Engineer: The target is a GIY-YIG nuclease family protein from Pseudomonadota: MTSETPGPKRTDGWVYVLSNPAWPGYVKVGSSLDARDRLRSYQTSSPFRDYTLECLVQVPDRRGFERSLHTALEGHRVGHTEWFRVHPQDVRNILNDMNKELP

The starting binder is a nanobody, numbered sequentially along its chain: QVQLQESGGGLVQPGGSLRLSCAASGSIKHLLKIGWYRQAPGKQREQVATIVGRSTAFYADSVKGRFTISRDNAKNTVYLQMNSLKPEDTAVYYCNALELLRDLDVEDSWGQGTQVTVSS

The predicted pose of the binder on its target:
Amino acid sequence: MTSETPGPKRTDGWVYVLSNPAWPGYVKVGSSLDARDRLRSYQTSSPFRDYTLECLVQVPDRRGFERSLHTALEGHRVGHTEWFRVHPQDVRNILNDMNKELP
Amino acid sequence: QVQLQESGGGLVQPGGSLRLSCAASGSIKHLLKIGWYRQAPGKQREQVATIVGRSTAFYADSVKGRFTISRDNAKNTVYLQMNSLKPEDTAVYYCNALELLRDLDVEDSWGQGTQVTVSS
Repeated sequence: MTSETPGPKRTDGWVYVLSNPAWPGYVKVGSSLDARDRLRSYQTSSPFRDYTLECLVQVPDRRGFERSLHTALEGHRVGHTEWFRVHPQDVRNILNDMNKELP
Repeated sequence: QVQLQESGGGLVQPGGSLRLSCAASGSIKHLLKIGWYRQAPGKQREQVATIVGRSTAFYADSVKGRFTISRDNAKNTVYLQMNSLKPEDTAVYYCNALELLRDLDVEDSWGQGTQVTVSS
């Protein structure tokens, strides 16, 4: 709500889901103000530039949306990371369902 | 806040079957997640079977192929069909629901639990 009046907080942005063929059946769920920049950062950390952007949604509250998705997937979290043992198609379906429930 | 009531637990022999029910006080159609956890004595509560979003189901590896989660949105009820029961399935089974609120907070609700005992 502050796009026209500069302020200290930006709440809108993207929730993204990444995969890598090195780890089939796992995804990373994160949020960012700039999803393309975030993917580029991941690609520089791989010798094969092989991260795949599986899902991307623009939402008014990126951190809230990310938290809700993390909570829904908590039983599948890998350790204390932002990686989850779920297939990309399942997360795409869940993310689409969540997006339909929001105004 | 949704209220949850489990039923269907009991004593059963190995190889037997039970069907657990979880009746909700309100609509379950739009819940973020609904499903079943269990806790055996001295162990941490663990996820057994859940539906996330409209229809995406997850199962613990230890129950895949033996347990089936389903729901009836018209009756606001979720079920856990448990087949080929083993002694290690002995636990208190809890129904759990996550409601996504307008402010993107998640409201967590739990039933009181129902005991399942698998013993000769």

Analyst: Every structure and binding outcome here is a computational prediction, not a measurement.

Engineer: The binder's CDR1 rests L32 on target A72 and M98, and K33 on A72. Is L32->Y/K33->S an upgrade or a downgrade?

Analyst: A large predicted downgrade, with no reliable pose. Tyrosine may crowd the site, or serine may be too short, but their effects cannot be separated.

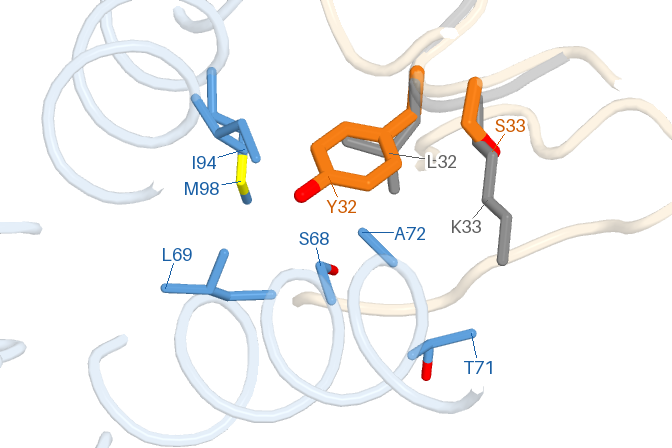
L32->Y/K33->S overlaid on the parent pose near target A72 and M98, with old side chains gray, new ones orange and target residues blue. Dashes in these pictures mark polar contacts in a single prediction; the discussion ignores those that don't recur across predictions.

Engineer: Binder V52, in CDR2, sits against target I94. Would binding be better or worse after V52->D?

Analyst: Much worse, the prediction suggests, and the pose becomes uncertain. Burying a charge against a hydrophobic side chain is probably costly.

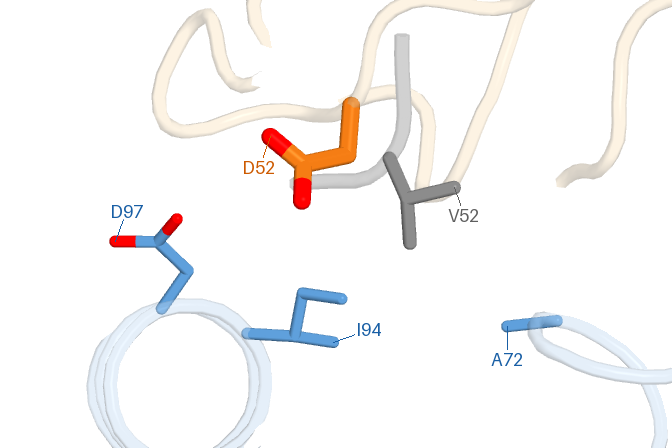
V52->D overlaid on the parent pose near target A72, I94 and D97.

Engineer: In CDR3, binder L104 contacts target D61, G64 and L102, and its backbone hydrogen-bonds to S68. Is binding impaired by L104->Q?

Analyst: No, it is predicted to improve, so this becomes the parent sequence. Glutamine keeps all but the L102 contact. Binder L32 gains target S68, while binder R54 loses its salt bridge to target E101. A polar tip may suit the area near D61, though the contacts give no clear explanation.

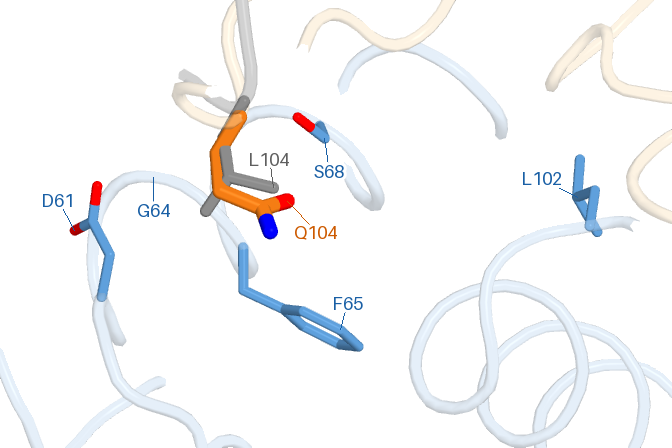
L104->Q near target D61, G64, S68 and L102.

Engineer: Binder G53 grazes target D97, and binder D105 forms a salt bridge with target R67. Would G53->I/D105->W make binding worse or better?

Analyst: Worse, as modelled. Isoleucine reaches target D97, M98 and E101, and binder R54 regains its E101 bridge. However, the R67 bridge and R54's backbone hydrogen bond to D97 disappear, which may outweigh those gains.

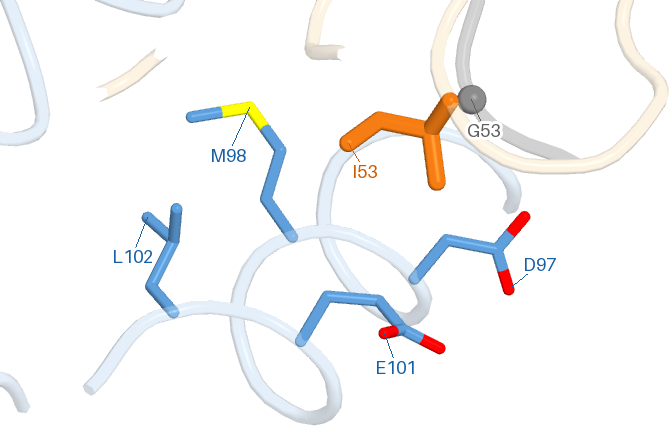
G53->I near target D97, M98 and E101.

Engineer: Binder L31 has no stable contact, and L100 only brushes target S68. Characterise the outcome of L31->Q/L100->F.

Analyst: Weaker predicted binding. Glutamine skims target L102 and phenylalanine meets S68 and M98, but binder Q104 leaves target G64. The ring may displace its own loop.

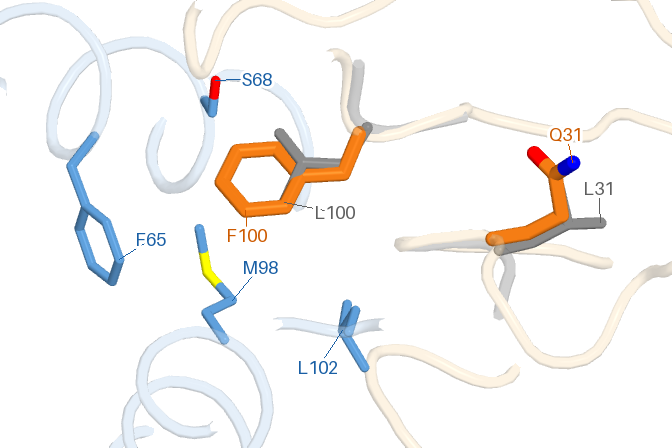
L31->Q/L100->F near target S68, M98 and L102.

Engineer: Binder T56 lies against target D90 and I94. Is T56->W an upgrade or a downgrade?

Analyst: A steep computed downgrade, without a trustworthy pose. Tryptophan is probably too bulky to sit against this helix.

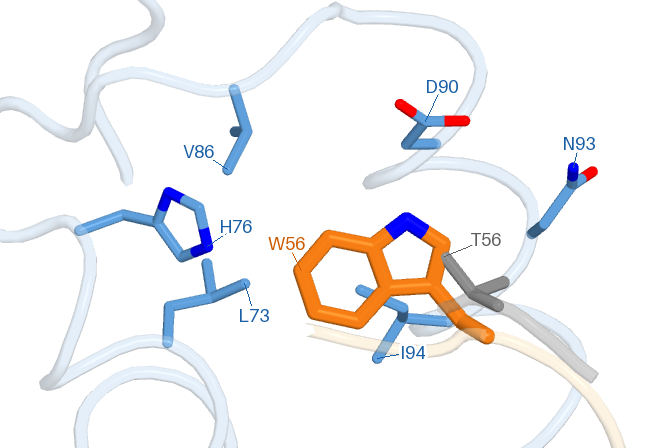
T56->W near target D90, N93 and I94.

Engineer: Binder L32 now touches target S68, A72 and M98. Is binding better or worse after L32->G?

Analyst: Far worse in the prediction, and the placement is uncertain. This mutation stands alone, so the leucine appears essential, probably as a hydrophobic plug between the target's helices.

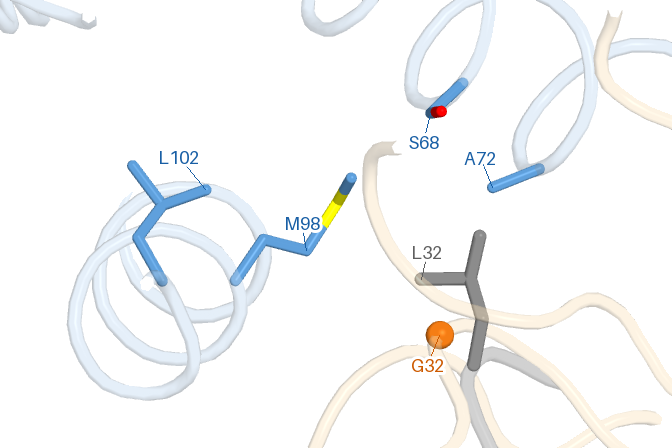
L32->G near target S68, A72 and M98.

Engineer: Binder S55 grazes target D97, while binder L98 rests on T71 and A72. Does S55->Y/L98->M impair binding?

Analyst: Yes, severely, by prediction. Tyrosine only skims target N93 and D97, methionine retains just T71, and binder L32 loses S68. These small changes hardly explain so large a drop.

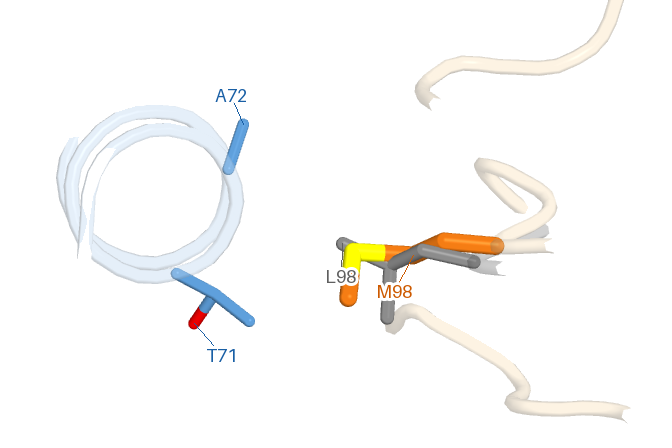
L98->M near target T71 and A72.

Engineer: Binder F58 covers target L73, H76, V86, D90 and I94. Binder Q104 contacts target D61, G64 and S68. Would F58->Q/Q104->T make things worse or better?

Analyst: Much worse, as computed, and the pose shifts. Glutamine keeps only H76, while threonine moves toward target F65, M98, E101 and L102. Losing hydrophobic cover at binder position 58 is one plausible cause.

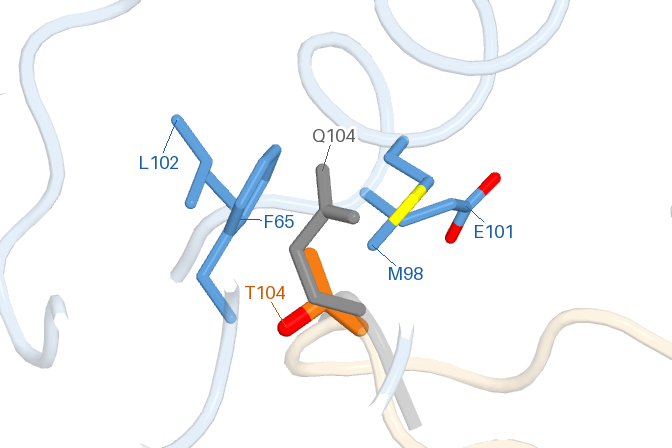
Q104->T near target F65, M98, E101 and L102, with the old binder overlaid on the new pose.

Engineer: From those same contacts, what is the outcome of F58->L/Q104->Y?

Analyst: Improved predicted binding, and both mutations enter the parent sequence. Leucine holds target H76 and D90. Tyrosine keeps glutamine's contacts and adds F65 and L102, while binder K33 hydrogen-bonds to the backbone of target A72. The ring's broader packing may help, but neither mutation is isolated.

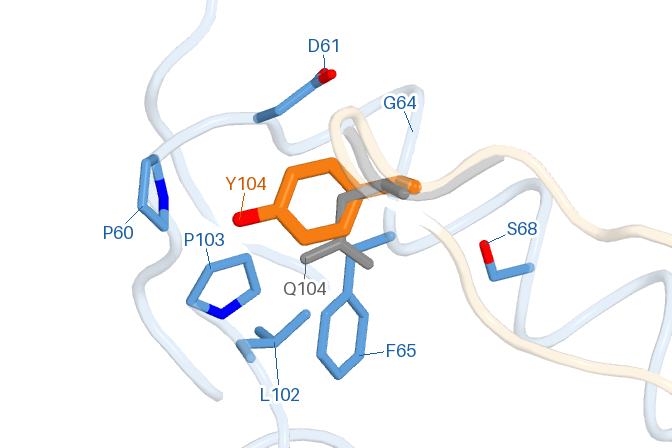
Q104->Y near target D61, G64, F65 and L102.

Engineer: Binder S55 still grazes target D97, and Y104 has the contacts just described. Is S55->R/Y104->F an upgrade or a downgrade?

Analyst: A predicted downgrade. The contacts stay essentially the same and do not explain it. Either the missing hydroxyl or the added arginine could be responsible.

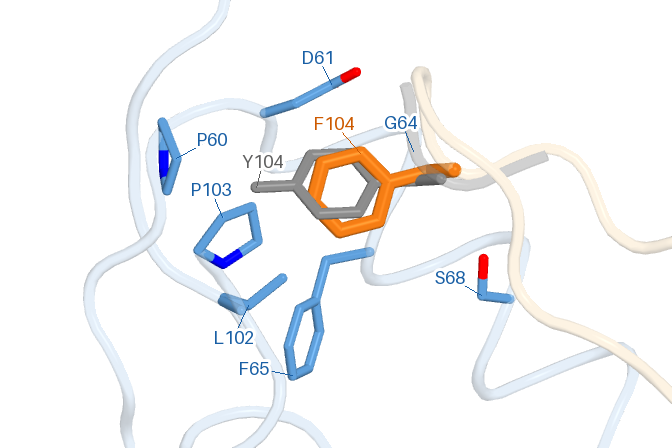
Y104->F near target D61, G64, F65 and L102.

Engineer: Binder R54 hydrogen-bonds through its backbone to target D97, and binder Y59 brushes H76. Is binding better or worse after R54->E/Y59->H?

Analyst: Expected to be far worse. Neither new residue holds a lasting contact. Glutamate may be repelled by the target's acidic D90, D97 and E101.

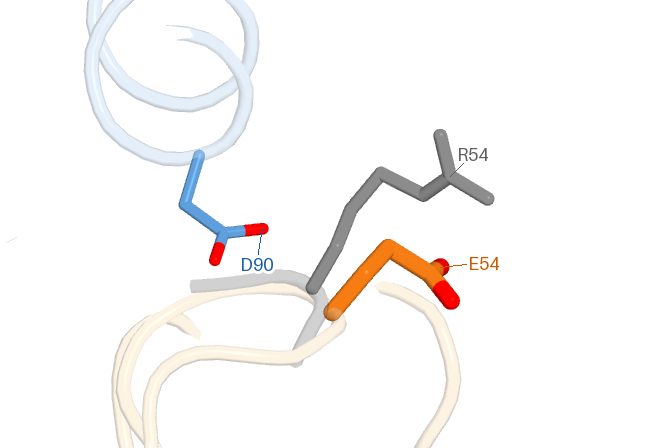
R54->E near target D90, with the old binder overlaid on the new pose.

Engineer: Binder G53 skims target D97, and binder L98 rests on T71. Is binding impaired by G53->F/L98->N?

Analyst: Yes, as modelled. Phenylalanine reaches target D97, M98 and E101, but asparagine hardly meets T71, and binder L32 loses M98. As with isoleucine at 53, binder R54's backbone bond to D97 breaks, suggesting that glycine lets the loop sit close.

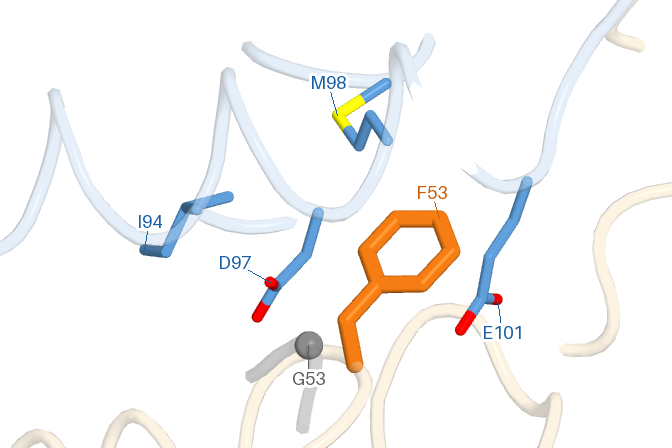
G53->F near target D97, M98 and E101.

Engineer: Binder S55 is barely at target D97, while T56 presses on D90 and I94. Would S55->G/T56->R make binding worse or better?

Analyst: Far worse by prediction, with no dependable pose. Arginine may be too large despite the nearby acids, echoing tryptophan, although glycine could also loosen the loop.

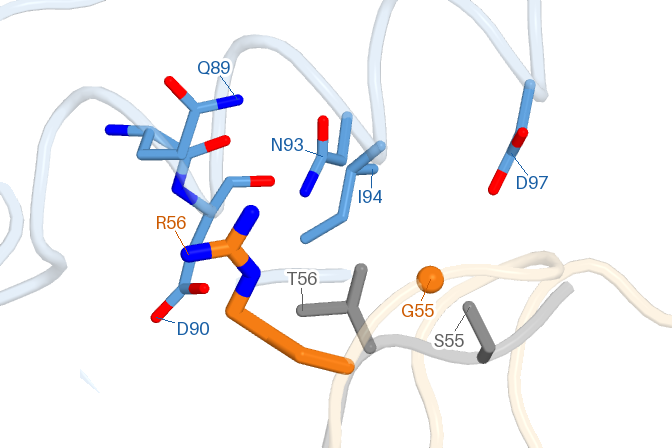
S55->G/T56->R overlaid on the parent pose near target D90, I94 and D97.

Engineer: Binder V106 contacts target S68. Characterise the outcome of V106->H.

Analyst: Predicted binding is about unchanged, so the parent sequence stays. Histidine hydrogen-bonds to S68 and reaches T71, but binder H30 loses its hydrogen bond and packing with target E101. The changes may cancel.

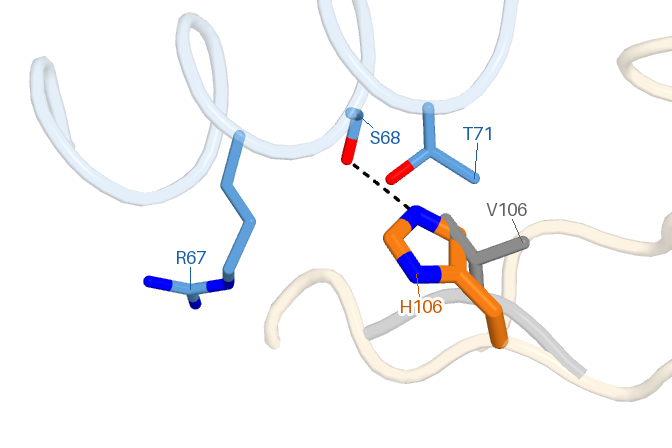
V106->H near target R67, S68 and T71.

Engineer: Binder L58 lies on target H76 and D90, and binder D105 now only brushes R67. Is L58->R/D105->S an upgrade or a downgrade?

Analyst: A large computed downgrade, in a different pose. Arginine keeps only H76, and serine has no stable partner. As with glutamine, a polar side chain at 58 may suit this partly hydrophobic patch poorly.

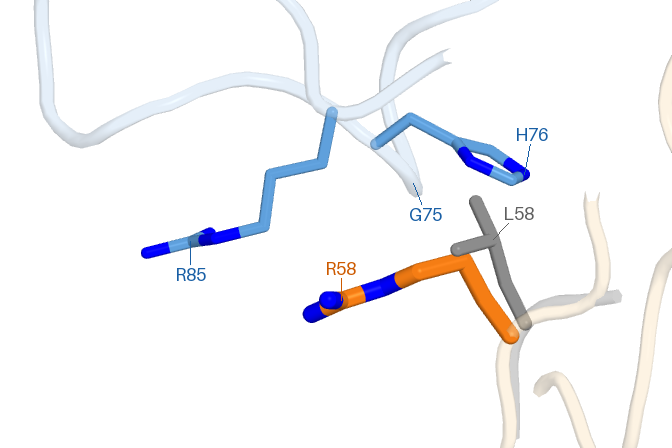
L58->R near target G75, H76 and R85, with the old binder overlaid on the new pose.

Engineer: Binder K33 touches target A72 and hydrogen-bonds to its backbone, while binder D108 has no steady partner. Is binding better or worse after K33->R/D108->R?

Analyst: Better, as predicted, and both join the parent sequence. R33 hydrogen-bonds to the backbones of target T71 and A72, and both arginines form salt bridges with E74. Positive charge probably suits this acidic spot at the helix end, though the credit cannot be divided.

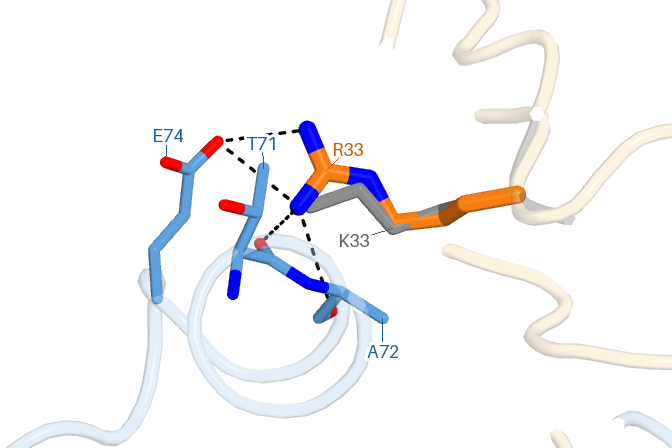
K33->R near target T71, A72 and E74.

Engineer: Binder V52 sits on target I94, and V106 on S68 and T71. Does V52->M/V106->L impair binding?

Analyst: Yes, in the prediction. Methionine adds target A72 and L73, and leucine keeps valine's contacts. Yet binder H30 loses target E101, and binder R33 packs less against E74. The extra bulk may unseat CDR1.

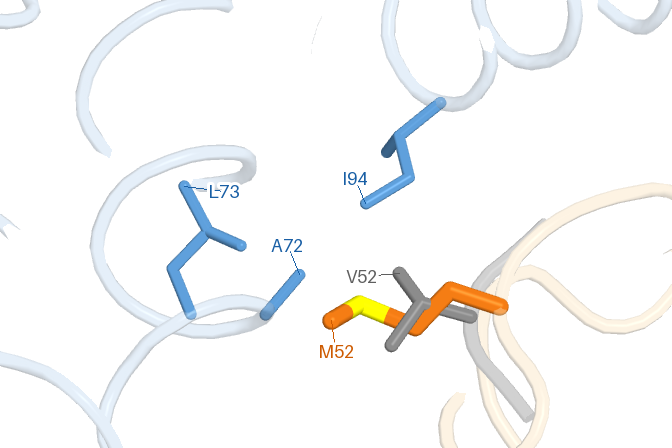
V52->M near target A72, L73 and I94.

Engineer: Binder R54's backbone bonds to target D97, and T56 contacts D90 and I94. Would R54->N/T56->S make binding worse or better?

Analyst: Much worse, as computed. The pose shifts and both residues hydrogen-bond to target D90, while binder H30 loses E101 and L32 loses M98. The new bonds apparently cannot make up for CDR1's losses.

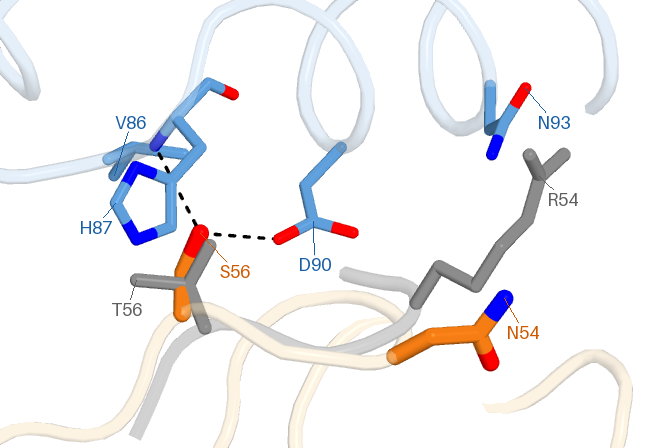
R54->N/T56->S near target V86, H87 and D90, with the old binder overlaid on the new pose.

Engineer: Which design is best overall?

Analyst: The one carrying K33->R/F58->L/L104->Y/D108->R, with a confidently modelled interface and far better predicted binding than the start: QVQLQESGGGLVQPGGSLRLSCAASGSIKHLLRIGWYRQAPGKQREQVATIVGRSTALYADSVKGRFTISRDNAKNTVYLQMNSLKPEDTAVYYCNALELLRDYDVERSWGQGTQVTVSS

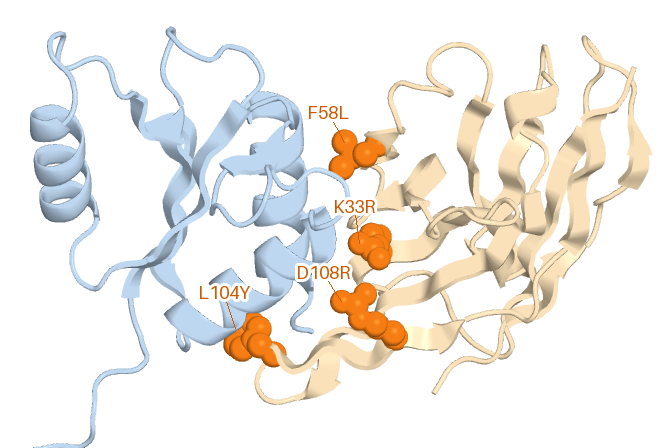
The final complex, with the target pale blue, the binder pale orange and the side chains changed from the start as orange spheres.

Engineer: What does this target want from a binder?

Analyst: The predictions favor snug packing on its helices: binder L32 on target A72 and M98, and compact V52 and T56 on I94. They favor a hydrophobic residue at binder 58 beside target H76, tyrosine at 104 over target D61, G64 and F65, and arginines at 33 and 108 facing target E74.

The best design also keeps hydrogen bonds from binder H30 to target E101, R54's backbone to target D97, and Q47 to target H76, plus a salt bridge from binder D61 to target R85.

On the binder, the predictions argue against removing L32's side chain, acids at 52 or 54, bulk at 53 or 56, and polar residues at 58, although several of these lessons rest on paired mutations. New contacts tend not to pay when they disturb existing ones.